# Side-chain preferences at a nanobody interface with UPF0250 protein Q91_1753

The starting design was a nanobody (VHH) modelled against the strands and an adjoining loop of UPF0250 protein Q91_1753 from Gammaproteobacteria.

Target sequence: MTDNPDDQHNALMDYPCEFTIKTMGLSNIEFDVIVVEIVRRHAPDLSENAVSSKFSKSKKYVSVSITLTAQNKQQMDAIYQDLTDCEHVLMSL

Starting nanobody: EVQLVESGGGLVQPGGSLTLSCAASGSISSFDALAWYRQAPGKKRELVAGIASTGYTHYMDSVKGRFTISRDNAKNSVYLQMNSLRAEDTAVYYCTASSELHLDEEDFDYWGQGTLVTVSS

Co-folded model of the target and the binder:
């Protein structure tokens, strides 16, 4: 998961900008709560309308999408570092 | 519509290595998840490994440390490096793609026809 991060996050360097973070985890935990907590560490005024989720067809997995106004690279790097460090985040975009 | 074609399967001895390739007829960069599945005779299909468009990977426990999934967007290709092969790895291996970031079999919209890997025991 750390083996070749996609540089597309860095290519969106015209801050501030609207950005959507998408993550995936197992549905048998409160994955949305976990992801929102991570993002709010770095974006504390995140609206609850910014968050959406979708179950996989078998409901084994859930993807959580969070749309925020990204203020700078340091903010986004910190968010993605915390997502990468979280054992419950199985994949992220 | 994208077509996926696997290659690289064959007969290999236990402890051997094989590299599977999957060529896509179009761009793979728009898919959120790419994966390899396998199906042994008489068994259910099972996820082997998945890779997100960002390079995040996920592996089933029995292949961790032995198999490596990778992608090359410029070549529209997905690979599975398989090392330290065991008889239990004998299966038809399928390349798959999904526009969703999920690893359920049912979320994968595109499937190759499969390539057979036989590990002699």
């Amino acid at each position: 998961m750390t083996d070749n991060p996609d540089d597309q996050h860095n290519a969106l360097m015209d801050y501030p900008c609207e950005f959507t973070i998408k993550t995936m985890g197992l549905s048998n935990i409160e994955f949305d709560v976990i992801v929102v907590e991570i993002v709010r560490r770095h974006a504390p005024d995140l609206s609850e309308n910014a968050v959406s989720s979708k179950f996989s067809k078998s409901k084994k997995y859930v993807s959580v999408s969070i749309t925020l106004t990204a203020q700078n690279k340091q903010q986004m790097d910190a968010i993605y570092q915390d997502l990468t460090d979280c054992e419950h985040v199985l994949m992220s975009l | 519509e994208v077509q996926l074609v696997e290659s690289g399967g064959g007969l290999v001895q236990p402890g051997g290595s094989l590299t599977l390739s999957c060529a896509a007829s179009g761009s793979i960069s728009s898919f959120d998840a790419l994966a390899w599945y396998r199906q042994a005779p008489g068994k259910k299909r099972e996820l082997v490994a998945g890779i997100a468009s960002t390079g995040y990977t996920h592996y089933m426990d029995s292949v961790k440390g032995r198999f490596t999934i990778s992608r090359d967007n410029a070549k529209n290709s997905v690979y599975l490096q398989m090392n330290s092969l065991r008889a239990e790895d004998t299966a038809v291996y399928y390349c798959t793609a999904s526009s969703e970031l999920h690893l359920d079999e049912e979320d994968f919209d595109y499937w190759g026809q499969g390539t057979l890997v036989t590990v002699s025991s």

Residues are numbered sequentially along each chain, without an antibody numbering scheme. The binder's CDR2 lay along the target's terminal strand, from Leu90 to Leu93. CDR3 placed Leu101 and Leu103 against target Met24 and Met91, while its Asp104, Glu106 and Asp107 met the target loop from Ser56 to Ser58. Salt bridges joined binder Asp32 to target Lys22 and binder Glu100 to target Lys54.

All structures and binding effects described here were computed and would need confirming by experiment. Each design carried one replacement and was compared with the baseline, the best design up to that point.

## The CDR2 edge and the centre of CDR3

Thr54→Asn in CDR2 was predicted to be harmless but no improvement, and was not kept. Like threonine, asparagine hydrogen-bonded to the backbone of target Ser92 and rested against Leu93. An added contact with target Gln8 brought no evident benefit.

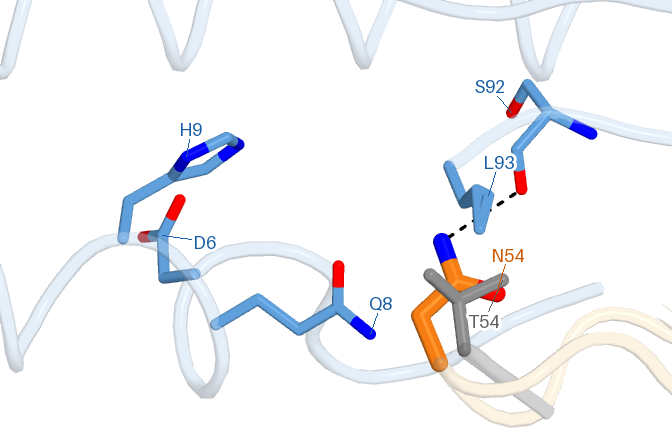
Thr54→Asn, with the old side chain in gray, the new one in orange, and target residues including Gln8, Ser92 and Leu93 in blue. These views use one predicted model apiece and draw its polar contacts as dashes; the text counts only contacts that most of the models share.

Predicted affinity decreased sharply with Leu101→Ser in CDR3. Leucine had nestled among target Lys22, Thr23, Met24, Met91 and Leu93, whereas the serine design could not be placed reliably. A small polar side chain probably left this largely nonpolar patch unfilled.

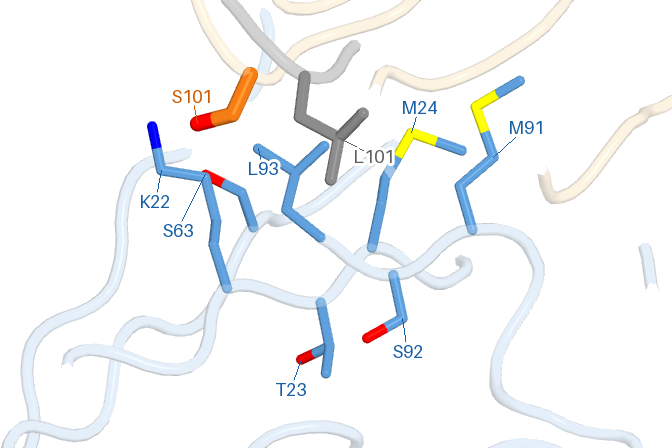
Leu101→Ser, laid onto the earlier design's pose, with target Lys22, Met24, Met91 and Leu93.

Leu103→Trp, in the same loop, was computed to be strongly unfavorable. Leucine had fitted against target Met24, Tyr61 and Met91, and no dependable binding arrangement emerged with tryptophan. The indole may have been too large for that space.

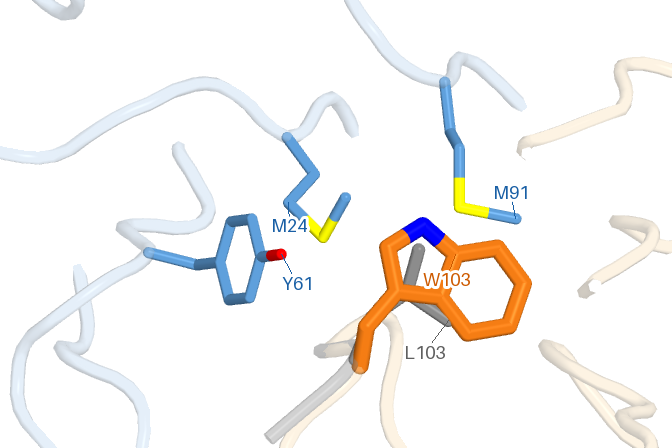
Leu103→Trp beside target Met24, Tyr61 and Met91.

Between these positions, His102→Leu left predicted affinity about the same, and histidine stayed. Leucine gave up the hydrogen bonds to target Ser63 and the Lys54 backbone, but still touched Lys54, Ser56 and Ser63 and also reached Tyr61 and Val62. The wider packing may have offset the loss.

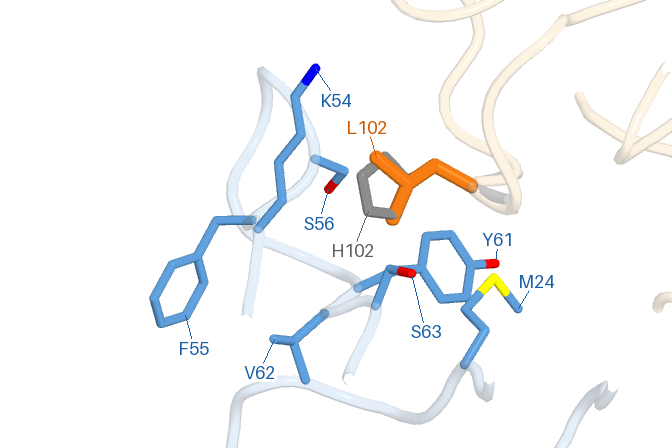
His102→Leu among target Lys54, Ser56, Tyr61, Val62 and Ser63.

## CDR1 and CDR2 along the terminal strand

The CDR2 replacement Tyr56→Leu was predicted to be harmful. Leucine preserved the packing against target Met91 and Ser92 but could not reproduce tyrosine's hydrogen bond to Thr84, suggesting that a polar interaction mattered here.

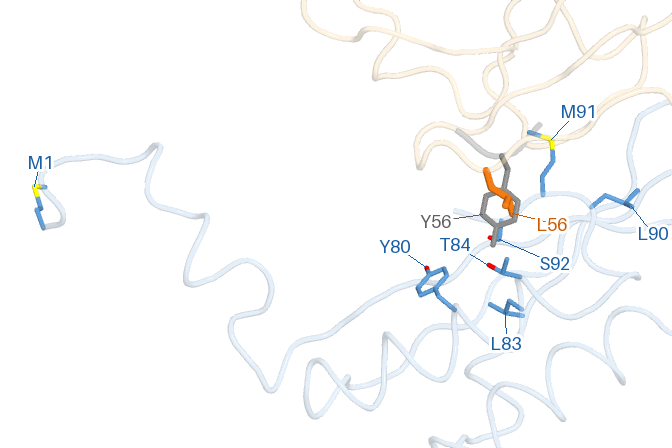
Tyr56→Leu near target Thr84, Met91 and Ser92.

In CDR1, Asp32→Leu was computed to be neutral and was not adopted. Contact with target Leu93 persisted while the salt bridge to Lys22 disappeared, so that charge pair apparently contributed little.

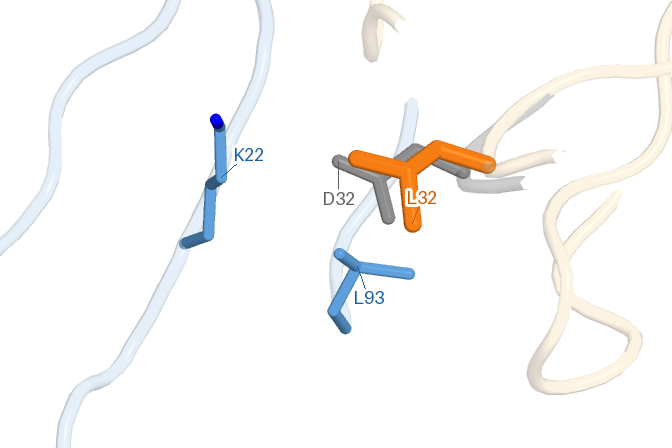
Asp32→Leu with target Lys22 and Leu93.

Predicted affinity held steady with His58→Ile in CDR2, leaving the baseline unchanged. Histidine had leaned against target Leu90, and isoleucine touched both Leu90 and Met91. Either side chain seemed adequate beside these nonpolar residues.

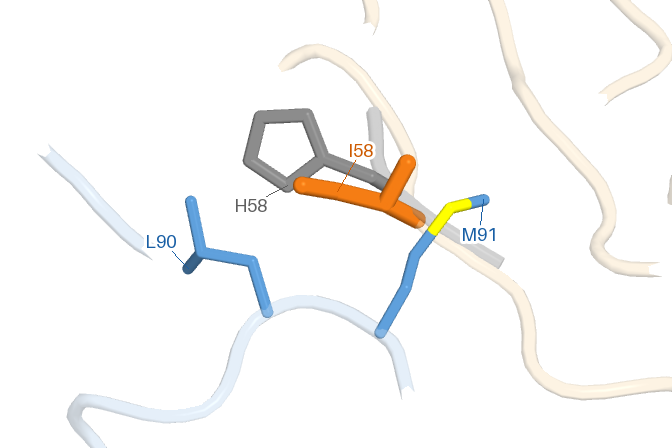
His58→Ile next to target Leu90 and Met91.

Gly55→Phe, also in CDR2, was predicted to be harmless, with no gain to carry forward. Glycine had made no consistent contact, while phenylalanine reached target Asp3. A ring against a charged residue near the chain's end plausibly offered little useful burial.

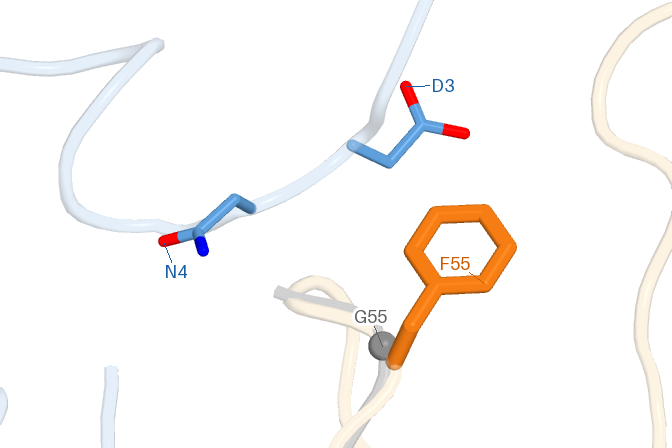
Gly55→Phe with target Asp3 and Asn4.

## Across the strand surface

Leu101→Val decreased predicted affinity. Valine retained contact with target Lys22, Met91 and Leu93 but no longer reached Thr23 or Met24. The binder also shifted, separating its Tyr56 from target Thr84 and Ser92, and its His58 from target Leu90. Position 101 thus appeared to need reach as well as hydrophobicity.

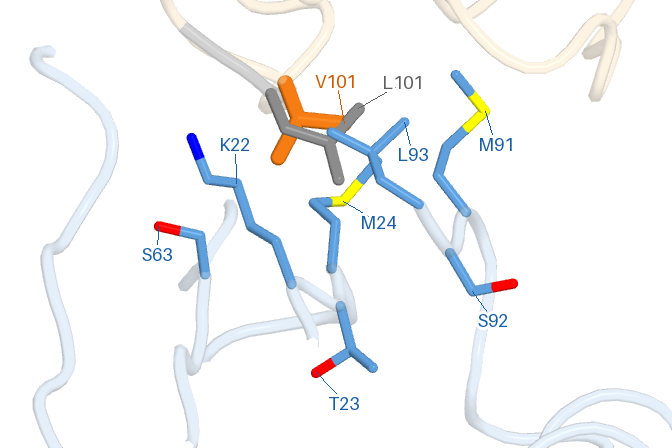
Leu101→Val among target Lys22, Thr23, Met24, Met91 and Leu93.

Next door in CDR3, Glu100→Met was computed to be unfavorable. It removed the charge that had paired with target Lys54, and the binder's placement became uncertain. The salt bridge may have helped to position the loop.

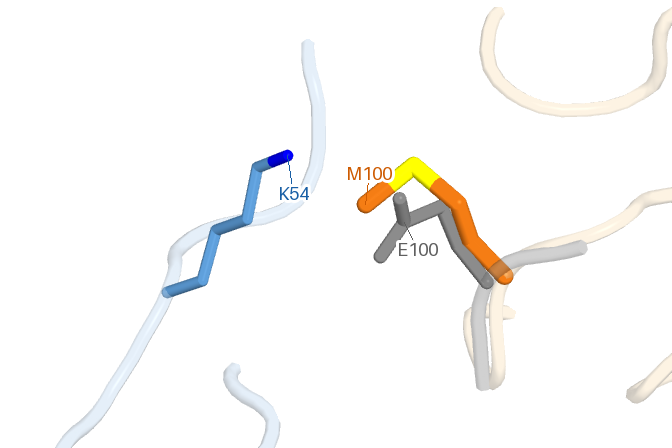
Glu100→Met beside target Lys54.

A large decrease in predicted affinity followed Ala52→Trp in CDR2. Alanine's methyl group had sat against target Met91, and the tryptophan design found no well-defined position. There was probably too little room for a bulky ring where the chains approached so closely.

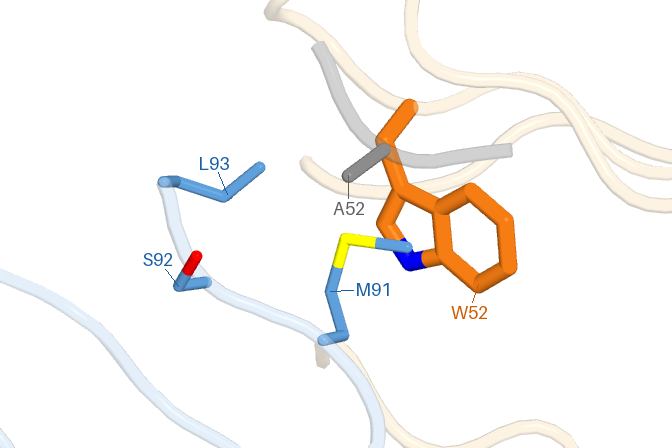
Ala52→Trp with target Met91, Ser92 and Leu93.

Tyr56→Ser was predicted to be helpful, and this design became the baseline. Serine exchanged tyrosine's packing and its bond to target Thr84 for a hydrogen bond to the Ser92 backbone, while binder His58 gained contact with target Met91. Given the result with leucine, the position seemed to favor a hydrogen-bonding group, particularly a short one able to sit close to the strand.

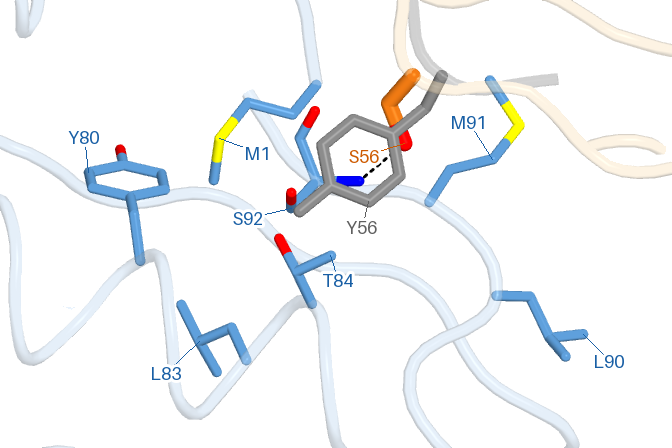
Tyr56→Ser near target Thr84, Met91 and Ser92.

## CDR3 and its CDR2 neighbour, from target loop to strands

On the baseline carrying Ser56, Glu106→Asn in CDR3 was computed to be neutral and was not retained. Both side chains lay against target Lys57, and asparagine also bonded to it through its own backbone. The negative charge seemed dispensable despite the nearby lysine.

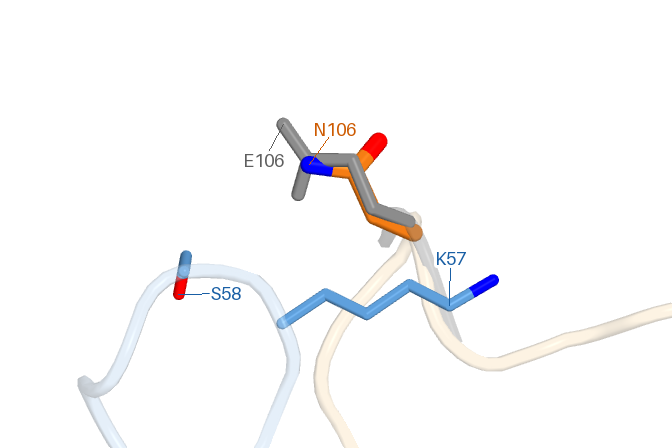
Glu106→Asn alongside target Lys57 and Ser58.

Predicted affinity increased with Leu101→Phe, which joined Ser56 in the baseline. Phenylalanine kept leucine's contacts with target Lys22, Thr23, Met24, Met91 and Leu93 and extended to Ser92. Binder His102 also gained contact with target Tyr61 and Val62. The ring probably filled the patch more completely, consistent with the losses seen for the smaller serine and valine.

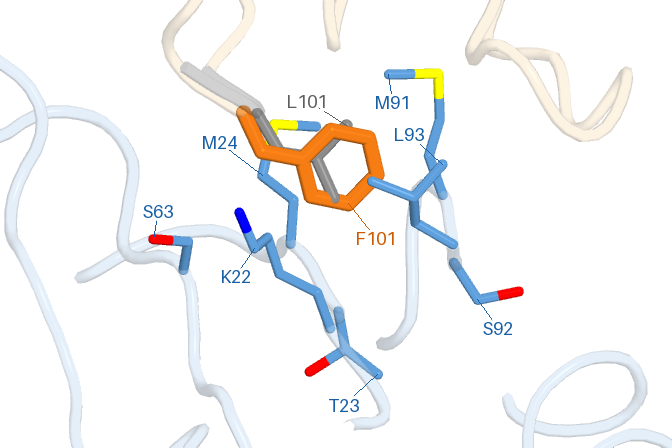
Leu101→Phe among target Lys22, Thr23, Met24, Met91, Ser92 and Leu93.

Thr54→Asn, now made alongside Ser56 and Phe101, was again predicted to be harmless without helping, so threonine remained. The hydrogen bond to the target's Ser92 backbone and the contact with Leu93 both survived, although binder Leu103 lost touch with target Tyr61. The two small polar residues appeared interchangeable.

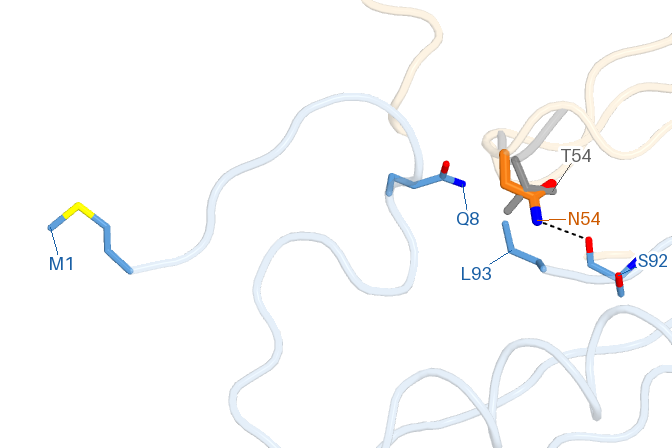
Thr54→Asn with target Met1, Gln8, Ser92 and Leu93.

Glu100→Tyr was predicted to be harmful. Tyrosine only grazed target Lys54, where glutamate had formed a salt bridge, and a hydrogen bond gained between the backbone of binder Glu106 and target Lys57 did not compensate. Together with the methionine design, this pointed to a need for negative charge.

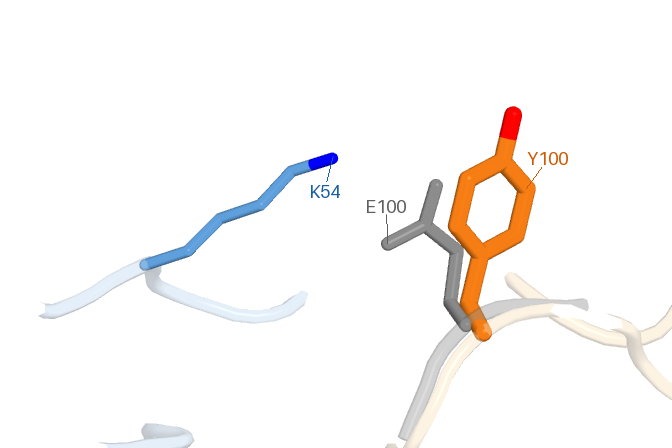
Glu100→Tyr beside target Lys54.

His102→Thr was computed to be favorable and entered the baseline. Histidine had hydrogen-bonded to target Lys54 and Ser63 and also touched Ser56, Tyr61 and Val62, whereas threonine merely brushed target Met24, Ser56 and Met91. Elsewhere, binder Leu103 reached target Leu90, and binder Asp104 gained a hydrogen bond to the target's Lys57 backbone. However, binder Asp32 lost its salt bridge to target Lys22, and binder Asp107 lost packing against target Ser56 and Lys57. These mixed changes did not clearly explain the improvement.

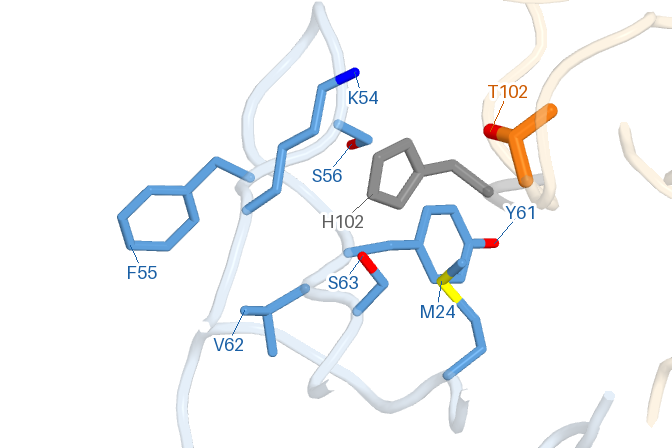
His102→Thr with target Met24, Lys54, Ser56, Tyr61, Val62 and Ser63.

## The interface as a whole

The best design combined Tyr56→Ser, Leu101→Phe and His102→Thr. It was computed to be far more favorable than the starting nanobody, and its interface was modelled with confidence.

Final sequence: EVQLVESGGGLVQPGGSLTLSCAASGSISSFDALAWYRQAPGKKRELVAGIASTGSTHYMDSVKGRFTISRDNAKNSVYLQMNSLRAEDTAVYYCTASSEFTLDEEDFDYWGQGTLVTVSS

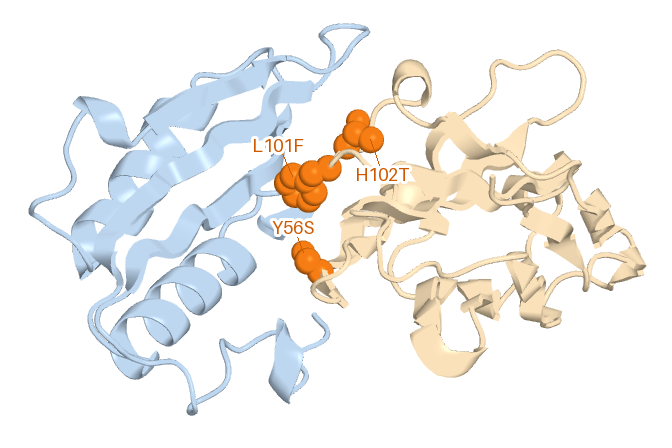
The final complex, with the target in pale blue, the binder in pale orange, and side chains that differ from the start as orange spheres.

The predictions favored a binder with a well-fitted hydrophobic centre over target Met24 and Met91: a large nonpolar side chain at position 101, where phenylalanine did best, supported by leucine at 103 and a small alanine at 52. Around this centre, they favored glutamate at 100 to pair with target Lys54, short polar residues at 54 and 56 to bond with the target's Ser92 backbone, and threonine at 102. Binder Asp104 hydrogen-bonded to the target loop from Ser56 to Ser58 in both the starting and final designs, although its importance was never tested by replacement.

The changes to avoid, according to the predictions, were shrinking binder residue 101, introducing tryptophan at 52 or 103, removing the charge at 100, and placing a nonpolar leucine at 56. Positions 32, 55, 58 and 106 tolerated the replacements tried, but extra contacts at these peripheral sites did not increase predicted affinity.